Reading a minibinder interface, substitution by substitution

A lone proline, set in a loop between an isoleucine and a glycine, marks this site on a putative transcriptional regulator from Actinomycetota. The target sequence may be just one domain of that protein, and the binder is a helical chain of 89 residues. All structures and binding effects described here are computed, and none has been measured.

Target: MKTEKSRLLGAAEVSERLGVCRSKAYKIIQELNSMMESKGYKTIPGRVGSKILEETYFSKEKGCDGNDR

Starting binder: SSSEESSEELLELFKEDPDVAKDFIEYLDETYDNASESKKKKMGAVLAALKAGDKEDARKALRNLMAKSGYSDKELEIIADAMIKEANS

Predicted complex (target, then binder):
């Protein structure tokens, strides 16, 4: 049902995906965009690439123990 | 070309999806208090130009705020136009 074609996520989407409040989501977006700009990438304030968010917070290296989930 | 969806795709989002401009405006408003003094001046200039509907002033303010992002004058003009439309809608 969801359209997953959005390359750029806003604060609401970041908040939902990370389980954080909107305030924290804006802070996270700000930090990630600052990092991307230091690497020479263009950014849009208020939005962050879904790939970058996933690589930063949902990397496979976070310990896939396969708990009770 | 080397960059697959950098500036062209970002600008298209500003033109096609009004939520992109809305989110930009909300981002400025939500992060203003936590910004450095220098950043606050730049953000305030953008917000004031958007409310006034002054495209030229908004483009200049956006250039100042986003100087490190590397957008061209033409790209900033597109961004400013979309943001003014959203701010005045």

The proline is the target's Pro45, in a loop stretch running from Tyr41 to Arg47. Tyr26, Gln30 and Glu37 form a helical part of the site. Each design is made from the running best and compared with it.

Problem: The binder takes E5S in helix 1 and D17N in the following loop. What does removing these acids do?

Solution: The prediction is about level, so the start remains the running best. Glu5 had formed a salt bridge with the target's Arg7, and Asp17 had grazed its Arg47. Neither replacement keeps a steady contact, and helix 1 loses some packing on the target's Lys42 and Ile44. These contacts appear dispensable here.

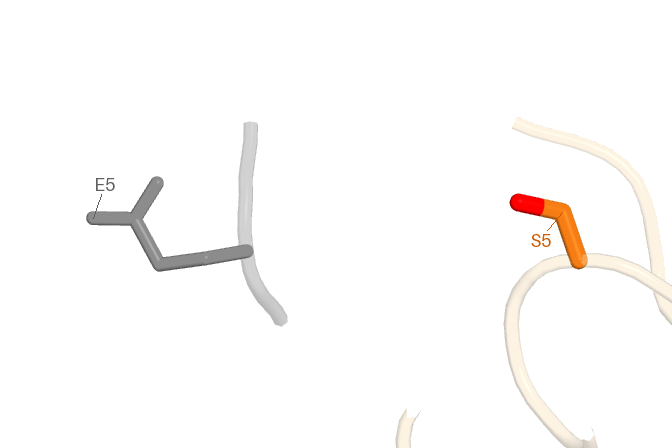
E5S, with the old binder laid onto the new pose and no target residue near enough to draw; close-ups show old side chains gray, new ones orange and target residues blue. Only one of the repeated predictions is pictured each time, with dashes for its possible hydrogen bonds; the description keeps to bonds found in a majority of the models.

Problem: How does the binder fare with Y27W in helix 2 and E75K in helix 5?

Solution: It comes out far behind in the prediction, with no reliable pose. Tyr27 had nestled against the target's Tyr26, Gln30, Pro45 and Gly46, while Glu75 lay at the edge of its Lys42. Tryptophan may be too bulky, or the new lysine may repel Lys42; the pair cannot be separated.

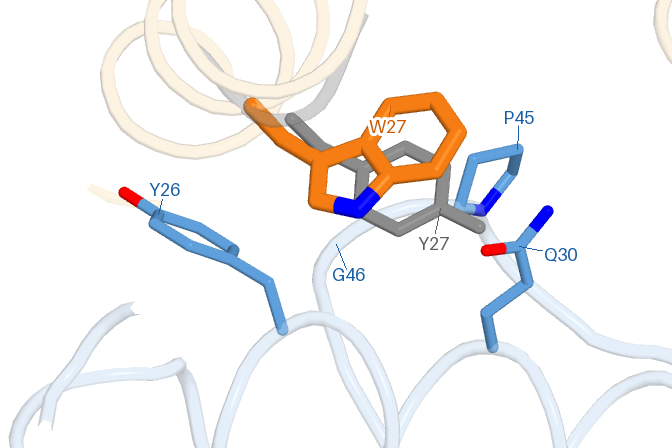
Y27W beside the target's Tyr26, Gln30, Pro45 and Gly46.

Problem: What follows from K39E in helix 3 and Y71R in a binder loop?

Solution: This design scores above the start and becomes the running best, carrying both substitutions. Position 39 makes no steady contact either way. Like the tyrosine, Arg71 lies against the target's Lys42 and hydrogen-bonds to its Thr43 backbone, though it brings like charges together. The binder's Asp17 gains a salt bridge to the target's Arg47, while Ser7 and Ser69 lose their contacts with the target's Lys42 and Glu37. The new bridge may outweigh those costs.

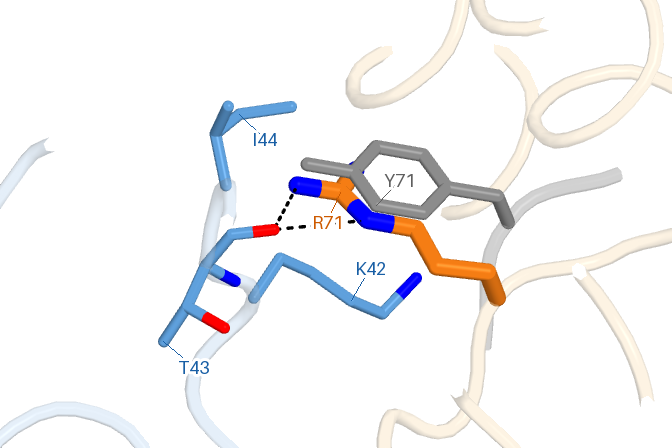
Y71R beside the target's Lys42, Thr43 and Ile44.

Problem: Y27F alone removes a hydroxyl from helix 2. What is the effect?

Solution: The design scores about even and is not kept. Phenylalanine preserves the packing on the target's Tyr26, Gln30, Pro45 and Gly46, but lacks the hydrogen bond that tyrosine makes to Gln30 in the running best. The ring evidently matters more than its hydroxyl.

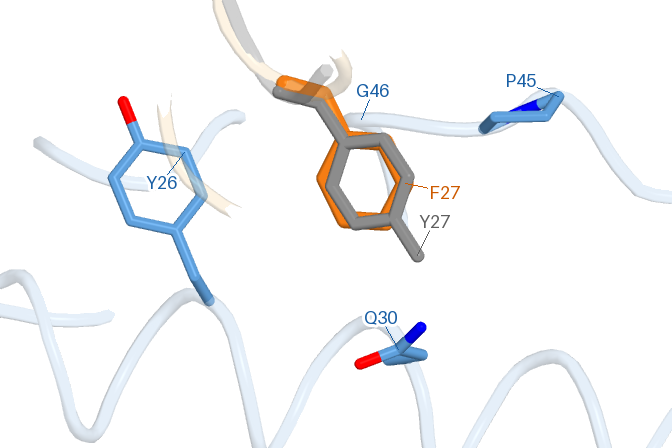
Y27F among the target's Tyr26, Gln30, Pro45 and Gly46.

Problem: Where do L50V in helix 3 and the reversion R71Y leave the binder?

Solution: They put it behind in the prediction. Position 50 has no steady target contact. Tyr71 keeps the packing on the target's Lys42 and the bond to Thr43, and several starting contacts return, but the bridge from the binder's Asp17 to Arg47 disappears. This hints that arginine suits the overall pose, although Val50 could also contribute.

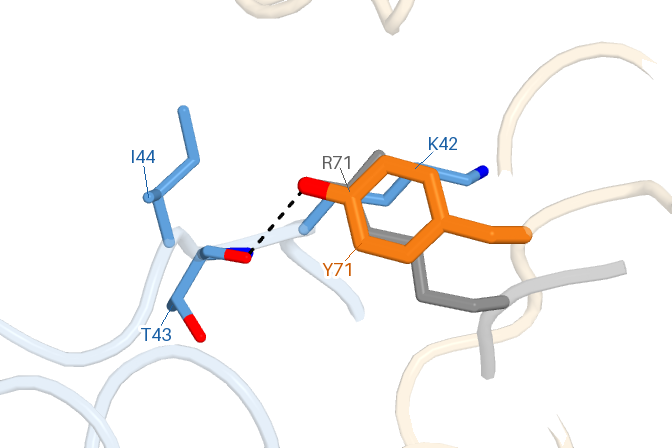
R71Y next to the target's Lys42, Thr43 and Ile44.

Problem: Helix 2 receives D19W and F24T. How does it respond?

Solution: The design scores far below the running best, and its placement is uncertain. Asp19 had only brushed the target's Arg47, whereas Phe24 had rested on Pro45. A short, branched threonine may fill that space poorly, and trading an acid for tryptophan near arginine could also hurt.

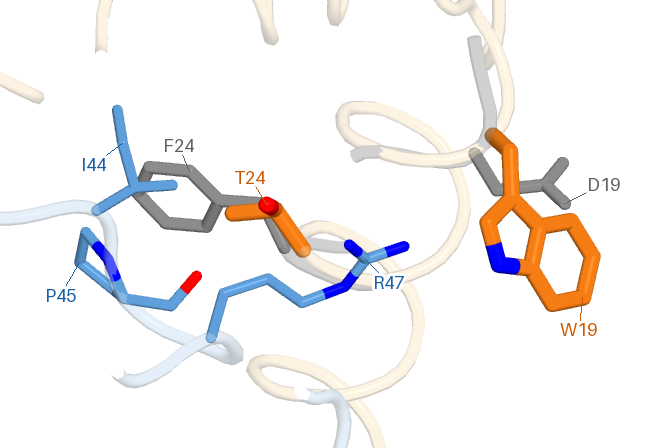
F24T and D19W, laid onto the earlier pose, with the target's Ile44, Pro45 and Arg47.

Problem: What about F24N with N34E, also in helix 2?

Solution: In the prediction, this pair falls far behind. Asn24 still touches the target's Pro45 and adds a hydrogen bond to its backbone, and the previously unengaged position 34 now bridges to the target's Lys27. The binder's Val20 gains packing on Arg47, while its Tyr27 loses the bond to Gln30. These contacts do not explain so large a drop.

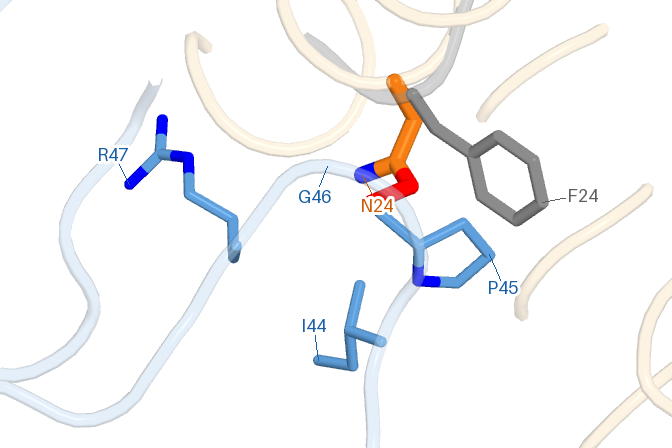
F24N near the target's Ile44, Pro45, Gly46 and Arg47.

Problem: How do L13I in helix 1 and Y27H in helix 2 compare with the running best?

Solution: They score far below it, yielding no trustworthy pose. Leu13 had leaned on the target's Leu8, and Tyr27 had spanned its helix and loop. The smaller, more polar histidine may replace a six-membered ring poorly, though isoleucine's branching could also disturb helix 1.

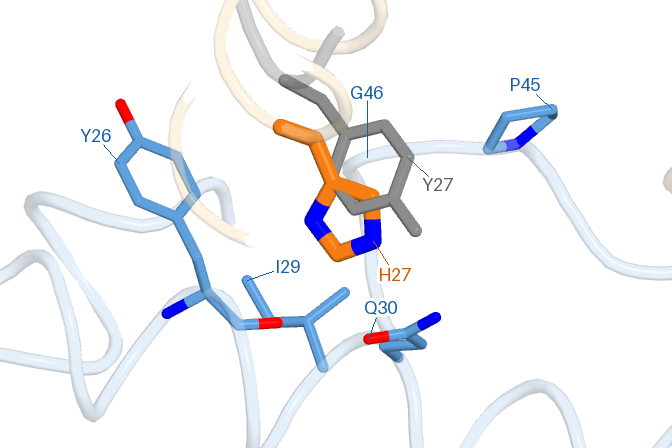
Y27H with the target's Tyr26, Ile29, Gln30, Pro45 and Gly46.

Problem: E5S is now paired with R71F. What is the result?

Solution: The design comes out behind in the prediction. Position 5 has no steady contact before or after. Phe71 lies on the target's Lys42, but its side chain cannot hydrogen-bond to Thr43. The binder's Asp17 also loses its bridge to Arg47, and extra packing from Ser7 and Phe24 apparently fails to compensate.

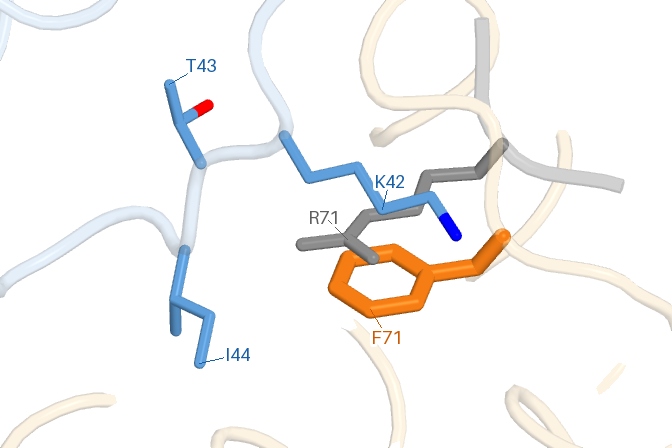
R71F beside the target's Lys42, Thr43 and Ile44.

Problem: What happens when F24Q and E30N place two amides on helix 2?

Solution: The pair comes out ahead in the prediction, and both enter the running best. Gln24 only skims the target's Ile44 and Pro45, while Asn30 packs on Tyr26 as glutamate did. The binder's Val20 now meets Arg47, its Tyr27 reaches Ile29 but loses the Gln30 hydrogen bond, and its Ser69 pairs backbone to backbone with Thr43. A subtly better seating may be responsible, but neither substitution can claim it alone.

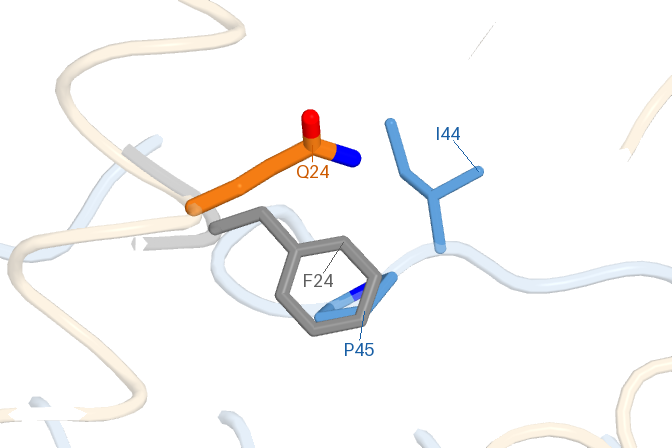
F24Q next to the target's Ile44 and Pro45.

Problem: What does R71W do by itself?

Solution: It scores far below the running best, and no dependable pose emerges. Arg71 had lain along the target's Lys42 and bonded to the Thr43 backbone. A broad, rigid indole probably fits here less readily than a flexible arginine.

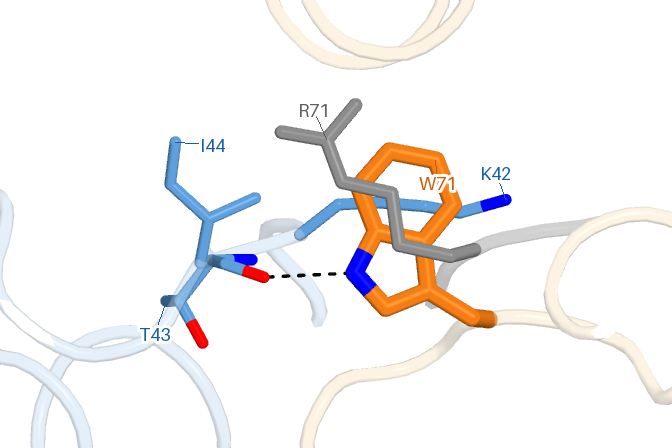
R71W with the target's Lys42, Thr43 and Ile44.

Problem: How does the binder take M43G in helix 3 and E75T in helix 5?

Solution: It drops behind in the prediction. Met43 had barely reached the target's Gln30, but Glu75 now had a salt bridge with Lys42; both contacts vanish. The binder's Thr31 leaves Tyr26 and its Ser69 loses the pairing with Thr43, despite small gains elsewhere. The missing charge pair is a plausible cause, as is glycine loosening a helix.

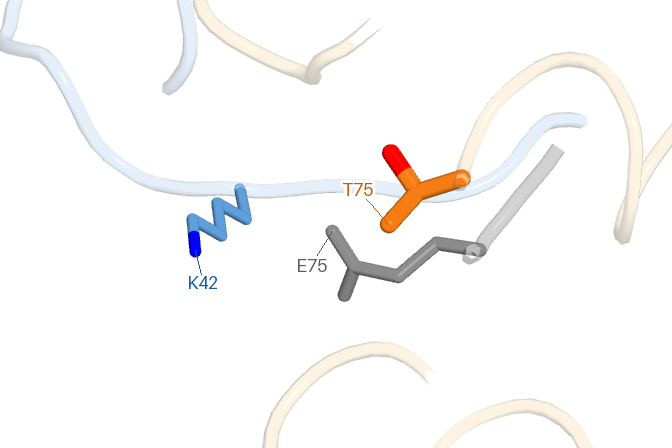
E75T near the target's Lys42.

Problem: L10E in helix 1 comes with I79M in helix 5. What is the outcome?

Solution: This design scores far below the running best, without a credible pose. Both original side chains only graze the target's Ile44. They may help form the binder's core, where a charged glutamate would be costly, but their slight target contacts cannot account for the result.

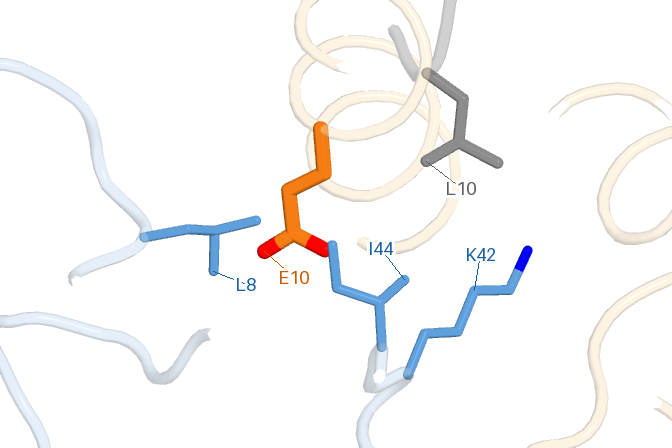
L10E, laid onto the earlier pose, with the target's Leu8, Lys42 and Ile44.

Problem: What comes of Q24A in helix 2 with M66Q in helix 4?

Solution: The prediction puts it far behind, and the pose moves. Ala24 packs on the target's Pro45, but Gln66 keeps only Pro45 of methionine's partners, losing Ile44. The binder's Ser6 and Ser69 also lose hydrogen bonds to Lys42 and Thr43. A polar amide may suit this nonpolar patch less well than methionine, though Ala24 may share the blame.

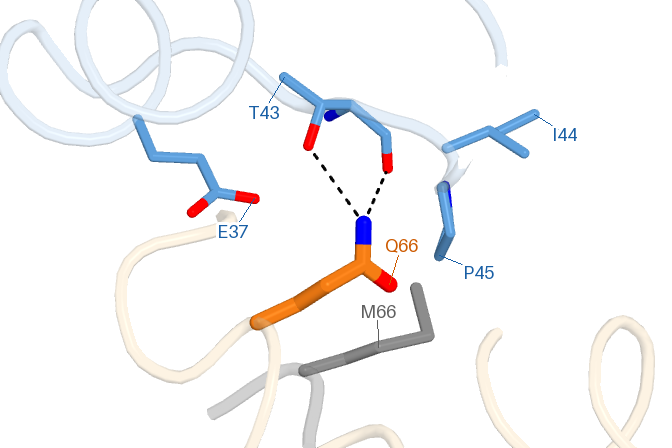
M66Q beside the target's Glu37, Thr43, Ile44 and Pro45.

Problem: S69L in a loop and I79L in helix 5 both introduce leucine. How do they fare?

Solution: Together they score below the running best. Leu69 rests against the target's Glu37 and gives up serine's backbone bond with Thr43, while Leu79 loses a faint touch on Ile44. The larger side chain at 69 may pull the loop out of register.

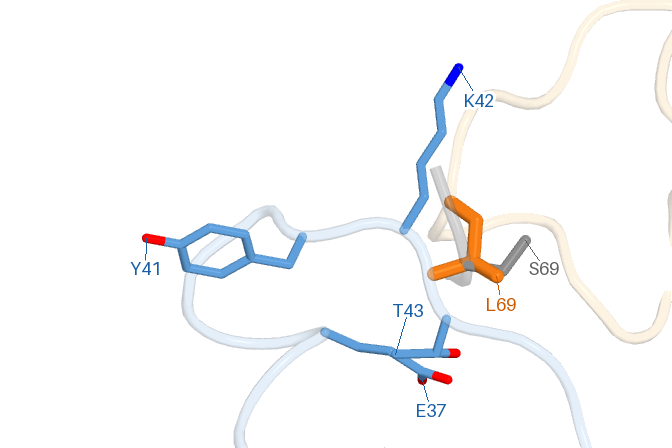
S69L with the target's Glu37, Tyr41, Lys42 and Thr43.

Problem: S3P puts proline at the start of helix 1. What changes?

Solution: The design scores above the running best and takes its place. Neither residue makes a steady target contact, so the interface offers no explanation. Proline is often comfortable in a helix's first turn and may steady it.

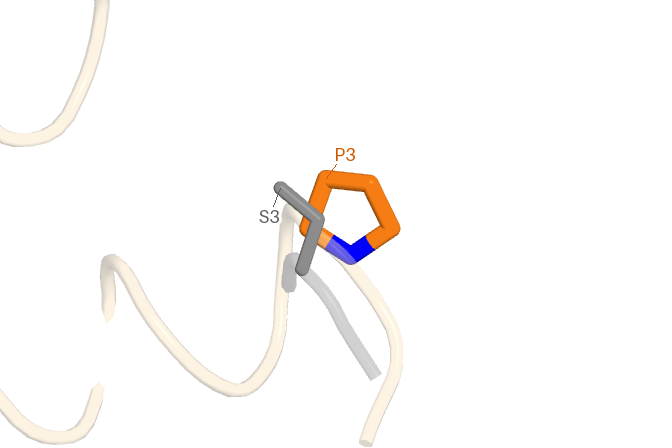
S3P, with no target residue near enough to draw.

Problem: What does S6E, a little further along helix 1, do alone?

Solution: It comes out far behind in the prediction, with no convincing pose. Ser6 had hydrogen-bonded to the target's Lys42. Glutamate might seem a natural partner for lysine, but it may be too long to reproduce that geometry.

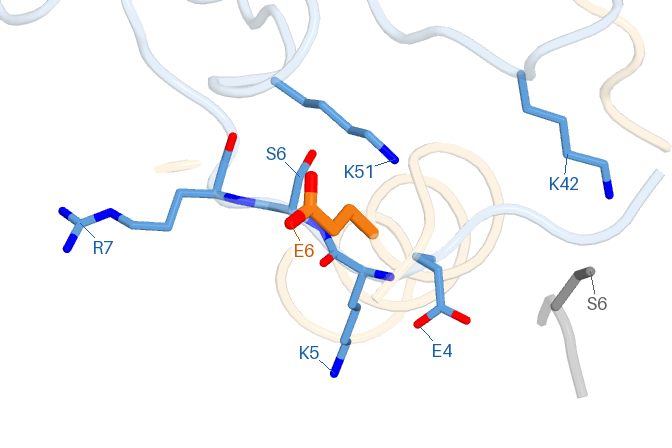
S6E, laid onto the earlier pose, with target residues including Arg7, Lys42 and Lys51.

Problem: And if S6E and R71W are combined?

Solution: The combination scores far below the running best, in a shifted pose. Glu6 lies on the target's Tyr41 instead of bonding to Lys42. Trp71 keeps the Thr43 bond and packs on Lys42 and Ile44. Helix 1 gains contacts, but the binder's Asp17 and Val20 both lose Arg47, suggesting that one edge is accommodated at the other's expense.

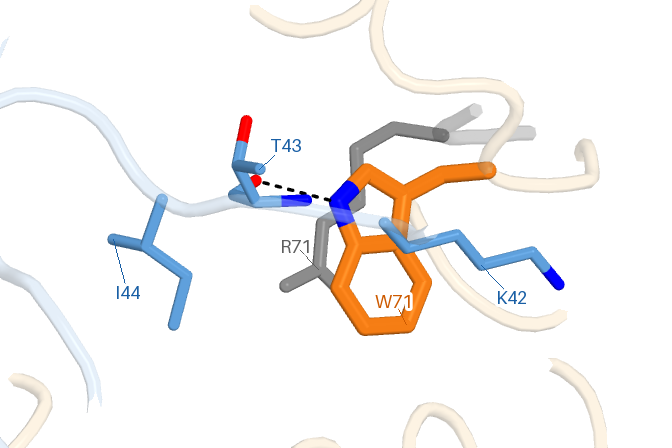
R71W against the target's Lys42, Thr43 and Ile44.

Problem: How do S1P and E5Q, near the binder's amino terminus, turn out?

Solution: They land far behind in the prediction. Neither position had a steady contact. Now Pro1 brushes the target's Tyr41, and Gln5 packs on Lys42 with a hydrogen bond involving backbone, while the binder's Ser6 loses its bond to that lysine. The exchange may be unfavorable, though it hardly explains the size of the drop.

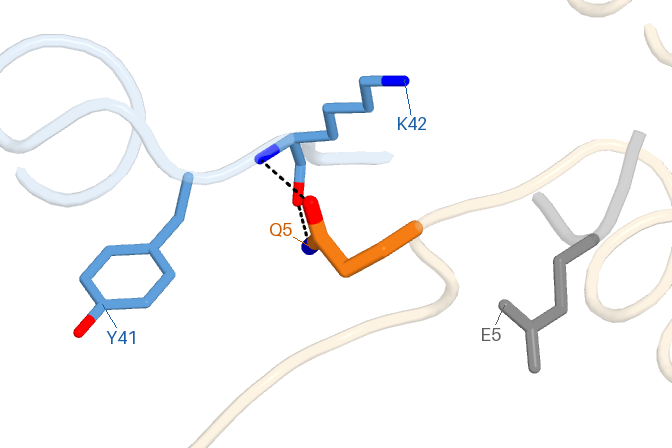
E5Q, with the old binder laid onto the new pose, near the target's Tyr41 and Lys42.

The best design overall carries S3P, F24Q, E30N, K39E and Y71R. It scores far above the start, and its interface is predicted with confidence.

Final binder: SSPEESSEELLELFKEDPDVAKDQIEYLDNTYDNASESEKKKMGAVLAALKAGDKEDARKALRNLMAKSGRSDKELEIIADAMIKEANS

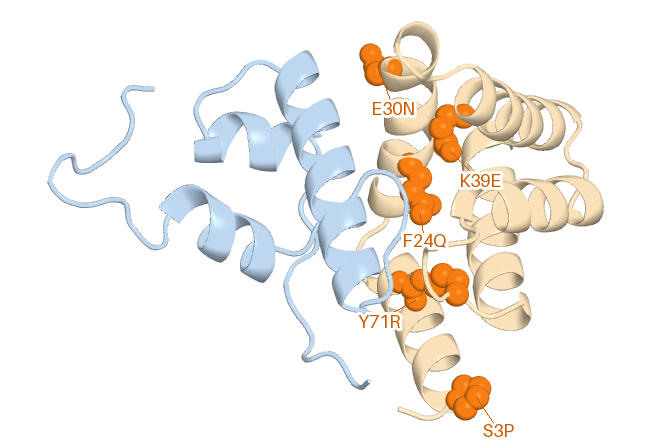
The final complex, with the target pale blue, the binder pale orange and side chains that differ from the start as orange spheres.

The predictions favor a six-membered aromatic ring at binder position 27, tyrosine or phenylalanine, between the target's Tyr26 and Pro45. The binder's Asn30 and Thr31 flank Tyr26, while Met66 and Gln24 cover Pro45. The target's Lys42 is best met by a small hydrogen-bonding Ser6, an acidic Glu75 and a flexible Arg71, with Arg71 and Ser69 also bonding to the Thr43 backbone. At the other edge, the binder's Asp17 and Asp23 pair with Arg47 and Val20 packs against it. Away from the interface, proline is favored at position 3.

The clearest things to avoid are glutamate at 6 and tryptophan at 71, each very costly on its own in the predictions. Evidence from paired substitutions also cautions against tryptophan or histidine at 27, short side chains at 24, charge at 10, glutamine at 66, bulk at 69 and losing the acid at 75.